The target is a carrier domain-containing protein from Streptosporangiales.

Target sequence: MAQPGSFTLDDLKEVMRACAGVTDSVDLDSDIADITFTDLGYDSLAVLEMAAKLQNHLGVVIPDDVAEQLPTPRALAEYVNVRLAA

Starting nanobody: QVQLVESGGGLVQPGGSLRLSCAASGFTISDYTVTWVRQAPGKGPEWIAVILASGYIVRTDSTKGRFTISRDNAKNTLYLQMTSLKPEDTALYYCAKYDEGSYPRLYRGPGTQVTVSS

Backbone model:
């Protein structure tokens, strides 16, 4: 199974586009790394759905209470990377 | 060049407290994701808590708020405050720095032993 080097913000943006939270009011191609998921238009259910997609794709464990501690795309990507490196 | 040196472990009675320190050199601790991991005899490594490079803290549920990760940027040092210690907390505790690159990996220190026993 192919393993990329690291999980990038661009990789996360692809997952975000696949989730139901993407709207025309949010430009995911802009600098969104430090904008909260809430301000980007993702509610708590959308974030949990996003975490579930990541778990299924990457095999990392992201429990619901952990996902709730990760409020921005940068924080989520950083957590995924540290768990993949473990 | 990169170095992580843990200290503060030792023998402690159940219910006791310890503060572990992780002195970092060769990098600025506040610029990187840093984590505490423990490994008990005969078991695999278990992550405990992380301070992400973004500054957010994530903790494992298994310690249920008994362990608190923090850092002192002026001292370039990561801490793990442990309270209400139990025999099951007996392990080698080490800190690690996440390093991004072509091949991402964790750089770890040698660890400090914590033994919880009466």
């Amino acid at each position: 199974m192919a393993q990329p080097g690291s999980f990038t913000l661009d990789d996360l943006k692809e997952v975000m586009r696949a989730c139901a939270g993407v709207t025309d009011s949010v430009d995911l191609d802009s600098d969104i790394a430090d904008i909260t998921f809430t301000d980007l238009g993702y509610d708590s259910l959308a974030v949990l759905e996003m975490a579930a997609k990541l778990q299924n794709h990457l095999g990392v464990v992201i429990p619901d209470d952990v996902a709730e501690q990760l409020p921005t795309p940068r924080a989520l990507a950083e957590y995924v990377n540290v768990r993949l490196a473990a | 060049q990169v170095q992580l040196v843990e200290s503060g472990g030792g023998l402690v009675q159940p219910g006791g407290s310890l503060r572990l320190s992780c002195a970092a050199s060769g990098f600025t601790i506040s610029d990187y994701t840093v984590t505490w991991v423990r490994q008990a005899p005969g078991k695999g490594p278990e992550w405990i808590a992380v301070i992400l490079a973004s500054g957010y803290i994530v903790r494992t549920d298994s310690t249920k708020g008994r362990f608190t990760i923090s850092r002192d940027n002026a001292k370039n040092t990561l801490y793990l405050q442990m309270t209400s210690l139990k025999p099951e907390d007996t392990a080698l505790y080490y800190c690690a720095k996440y390093d991004e690159g072509s091949y991402p990996r964790l750089y770890r220190g040698p660890g400090t032993q914590v033994t919880v026993s009466s």

All structures and binding effects here are computed predictions, untested by experiment.

Our first trial is V58I, in the nanobody's CDR2, and predicted binding moves in neither direction. Valine and isoleucine both rest against target V66, Q69 and L70, so this largely hydrophobic patch seems to accept an extra carbon without rewarding it. We keep valine.

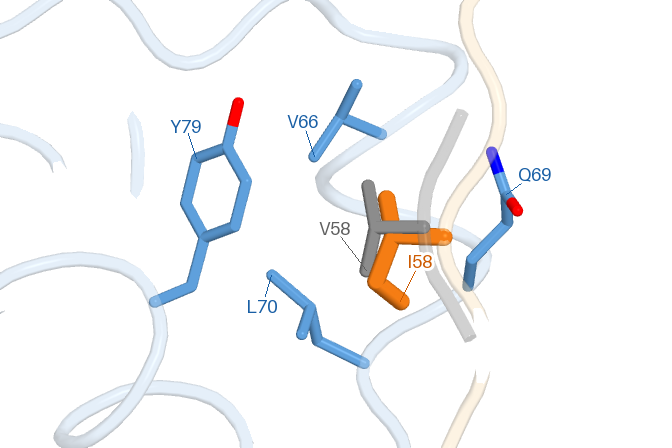
V58I beside target V66, Q69, L70 and Y79, with the old side chain gray, the new one orange and target residues blue. The close-ups each come from a single predicted structure, whose polar contacts are dashed; a bond that most other predictions lack is treated as absent in the text.

The next mutation, L52I in CDR2, classifies as strongly affinity-reducing in the prediction. Leucine nestles against target A75, E78 and Y79, whereas the isoleucine variant cannot be placed reliably. The two are equal in size, so branching nearer the backbone probably spoils the fit against this helix.

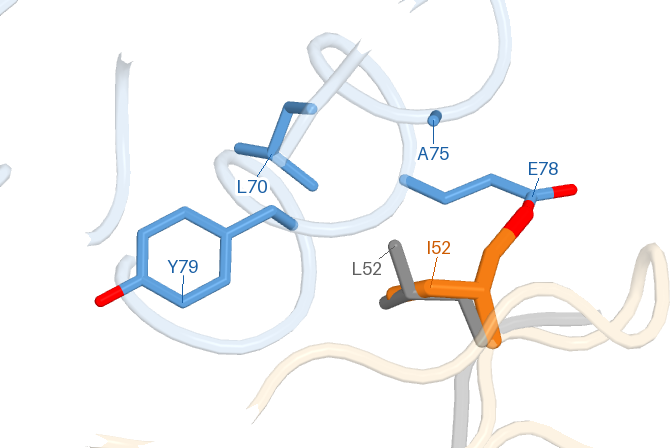
L52I with target L70, A75, E78 and Y79.

Think of I57T, also in CDR2, as a large downgrade to predicted binding. Isoleucine only grazes target Q69, yet threonine leaves the binding arrangement uncertain. The contacts do not explain this loss.

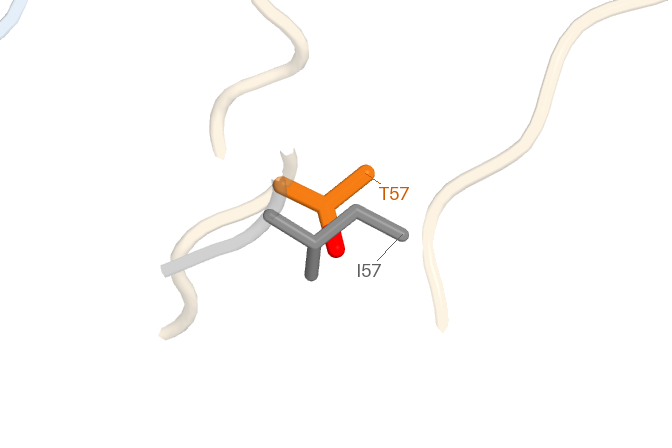
I57T, with no target residue near enough to be drawn.

Here Y56V, next door, raises predicted binding. Valine keeps tyrosine's contacts with target P71 and A75, and binder V50 now reaches target Y79. A compact hydrophobic group may be enough to cover those two small residues while letting the neighboring surface settle. This becomes the best design so far.

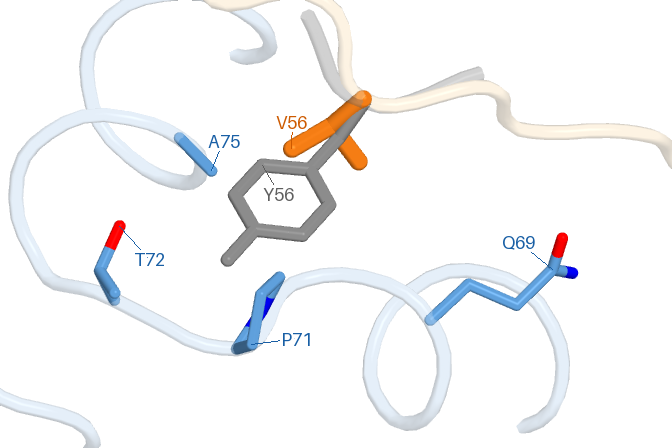
Y56V with target Q69, P71, T72 and A75.

On that background we try P104L, in CDR3, and predicted binding heads sharply downward. Proline lies against P4 and G5 in a target loop, while leucine yields no dependable model of the complex. Proline's ring restricts the backbone and may hold CDR3 in a useful shape.

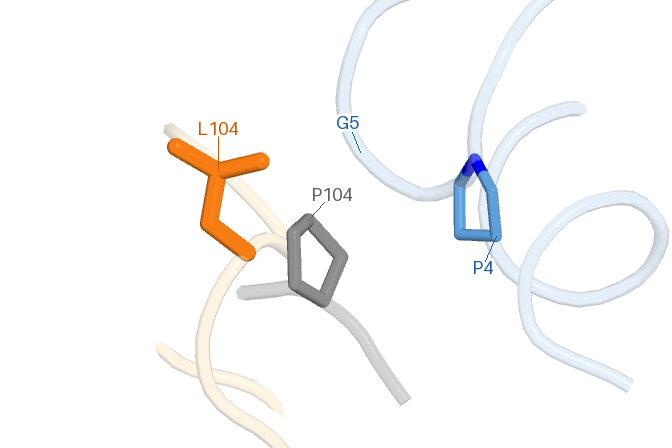
P104L with target P4 and G5.

At the same position, P104H is predicted to be strongly affinity-reducing. Histidine gives up the packing against target P4 and G5 and merely brushes S6 and A85. Hydrophobic and polar replacements both suffer, which points to proline's geometry, and proline stays.

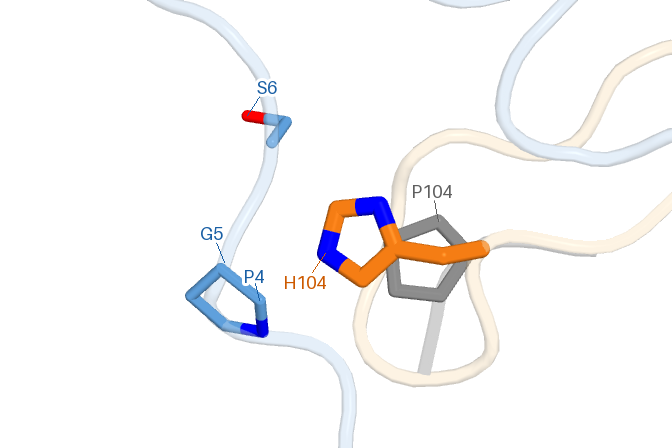
P104H with target P4, G5 and S6.

Back in CDR2, think of V58T as a major downgrade to modeled binding. Valine covers target V66, Q69 and L70, but with threonine no convincing placement emerges. The swap preserves shape while turning a methyl into a hydroxyl. Since isoleucine is tolerated, the likely cost is burying a polar group against hydrophobic neighbors.

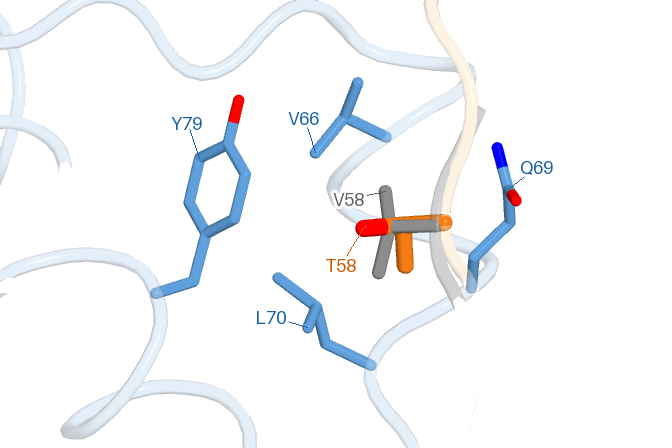
V58T laid onto the earlier design's pose, with target V66, Q69, L70 and Y79.

In CDR3, Y98L lowers predicted binding. Tyrosine spans target N81, V82 and A85, while leucine reaches only the first two. Binder E100 and P104 pick up contacts with target N81, and E100 adds a backbone hydrogen bond to target S6. However, binder V50 leaves target Y79, binder P104 leaves target G5, and binder D61 loses its backbone hydrogen bond to target D65. The gains apparently do not cover the losses.

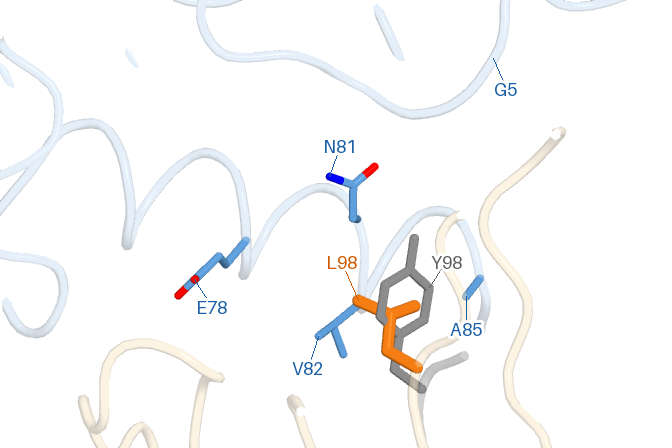
Y98L with target G5, E78, N81, V82 and A85.

With Y98T, the predicted direction for binding is steeply downward. The variant has no trustworthy bound arrangement, and threonine is probably too short to replace a ring stretching along target N81, V82 and A85.

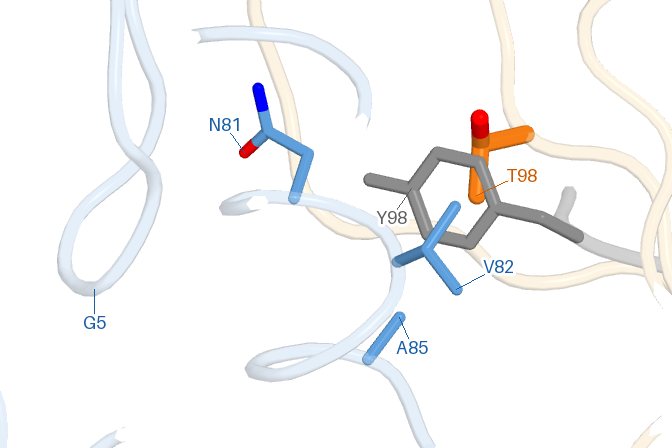
Y98T with target G5, N81, V82 and A85.

The Y98H mutation falls in the strongly affinity-reducing class of predictions. Histidine offers a ring, but a smaller, more polar one, and the complex is again uncertain. Together these trials suggest that the target helix around V82 prefers tyrosine's broad face, which we retain.

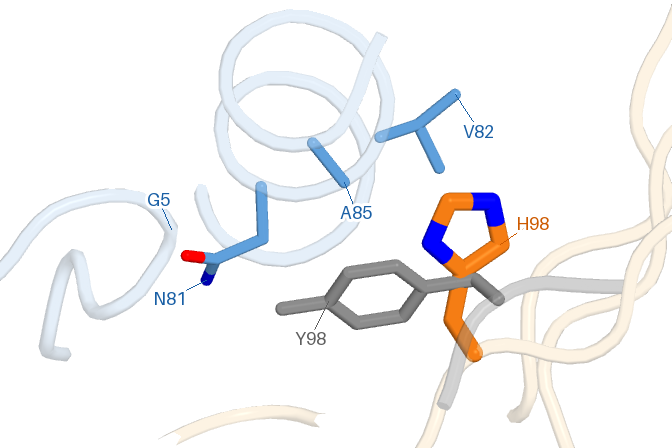
Y98H with target G5, N81, V82 and A85.

Think of S54A, in CDR2, as a severe downgrade to expected binding. Serine makes side-chain and backbone hydrogen bonds to target E78, while alanine, lacking the hydroxyl, holds no stable contact. The nanobody shifts, bringing its T35 onto target V82. Meanwhile binder V50 and V56 lose target Y79 and P71, respectively, and binder R59 loses its backbone hydrogen bond to target Q69. Serine seems to anchor the whole loop.

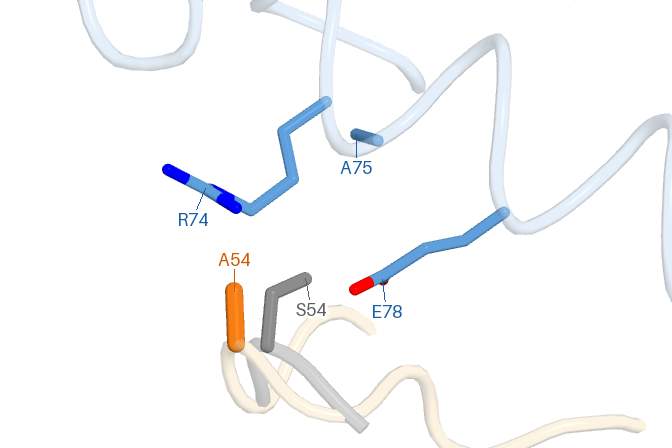
S54A with target R74, A75 and E78.

Here S54R greatly lowers predicted binding. Arginine could in principle pair with target E78, yet serine's hydrogen bonds give way to a complex that cannot be modeled with confidence. The site appears to need a short hydrogen-bond donor more than an opposite charge, so serine stays.

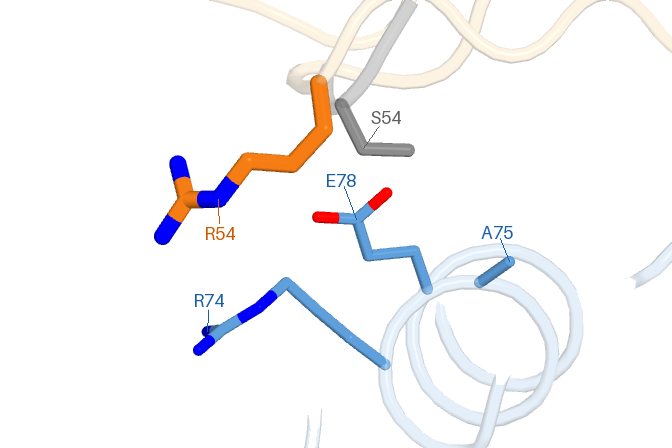
S54R with target R74, A75 and E78.

For the neighboring A53Y, modeled binding moves far downward. Alanine hardly meets target E78, whereas tyrosine presses against it and the nanobody repositions. Binder Y98 gains a hydrogen bond to target N81, and binder V50 trades target Y79 for V82. But binder T33 loses target V82, binder S54 loses a hydrogen bond to target E78, and binder E100 approaches that same glutamate, negative against negative. The added bulk probably displaces a better arrangement.

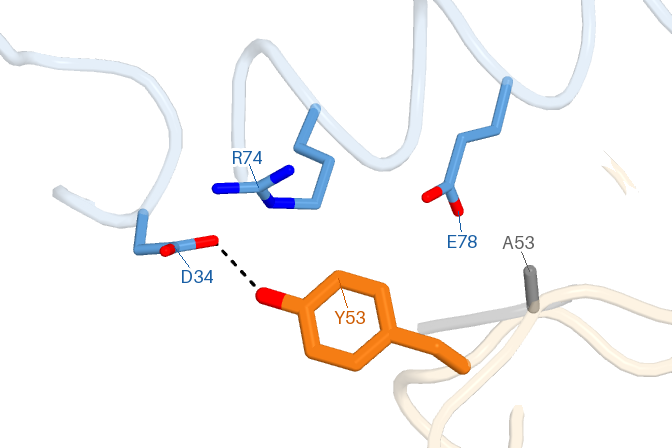
A53Y with target D34, R74 and E78.

The prediction classes R105N, in CDR3, as strongly affinity-reducing. Arginine skims target A85, and asparagine adds only faint contacts with target P4, G5 and S6. Binder P104 comes away from target G5, and binder V50 from target Y79, so the cost may be indirect, through loop shape. The best design so far still carries only Y56V.

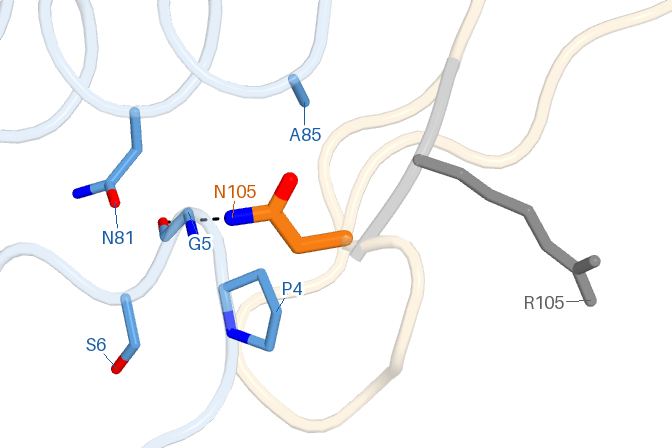
R105N with target P4, G5, S6, N81 and A85.

Think of T33S, in CDR1, as an upgrade to predicted binding. Threonine sits against target V82, which serine, a methyl shorter, only brushes. Binder framework residue W47 gains target V66, while binder V50 loses target Y79. The smaller side chain may allow better seating overall, though these mixed changes do not settle the reason. We carry T33S forward with Y56V.

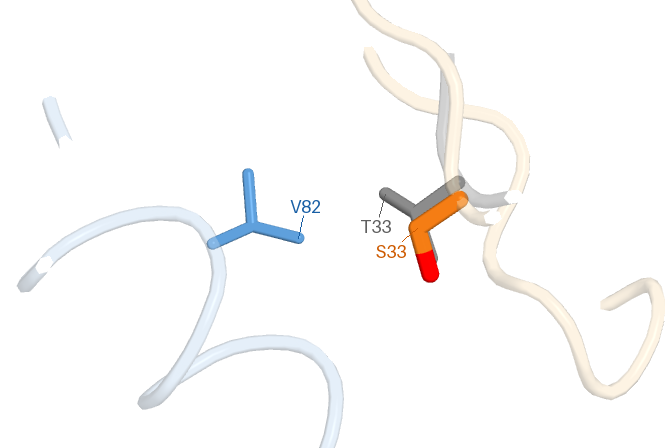
T33S with target V82.

Here R105H, in CDR3, raises predicted binding over the best design so far. Histidine is shorter than arginine and mostly uncharged, but both make only glancing contact with target A85, so the contacts leave the gain unexplained. We keep it.

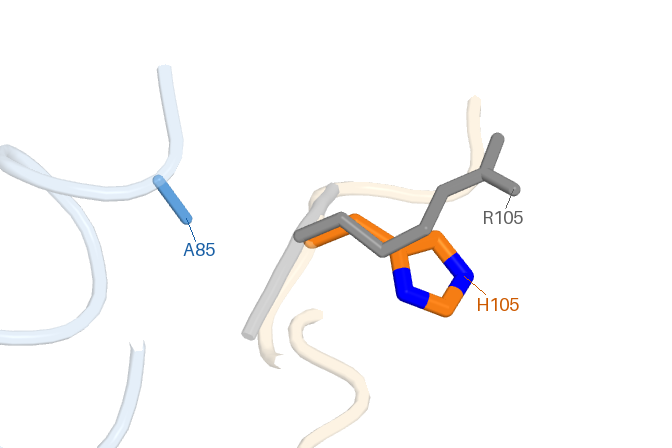
R105H with target A85.

The overall best design combines T33S, Y56V and R105H. It is predicted to bind far better than the start, with a confidently modeled interface.

Its sequence is: QVQLVESGGGLVQPGGSLRLSCAASGFTISDYSVTWVRQAPGKGPEWIAVILASGVIVRTDSTKGRFTISRDNAKNTLYLQMTSLKPEDTALYYCAKYDEGSYPHLYRGPGTQVTVSS

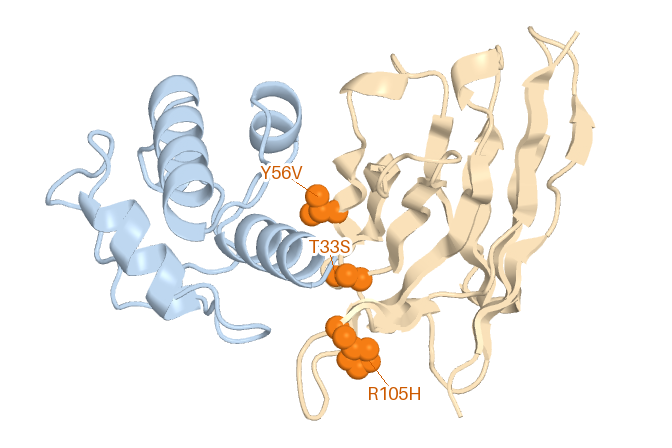
The whole final complex, with the target pale blue, the binder pale orange and the side chains changed by T33S, Y56V and R105H as orange spheres.

So what does this target want? The predictions favor a closely fitted hydrophobic CDR2: leucine at 52 against target A75, E78 and Y79, compact valine at 56 against target P71 and A75, and valine or isoleucine at 58 against target V66 and L70. They also favor serine at 54, hydrogen-bonded to target E78, with a small alanine beside it at 53.

Around that core, binder W47 covers target V66, Y79 and R83, binder T35 and V50 meet target V82, and binder R59 and D61 make backbone hydrogen bonds to target Q69 and D65, respectively. In CDR3, the predictions favor tyrosine at 98 across target N81, V82 and A85 and proline at 104 against target G5, while binder L106 covers target A85 and A86. At the binder's lightly contacting positions, they prefer serine at 33, isoleucine at 57 and histidine at 105.

What they disfavor in the binder is branching near the backbone at 52, bulk at 53, losing the hydroxyl at 54, polar threonine at 57 or 58, smaller side chains at 98, replacing proline at 104, and asparagine at 105.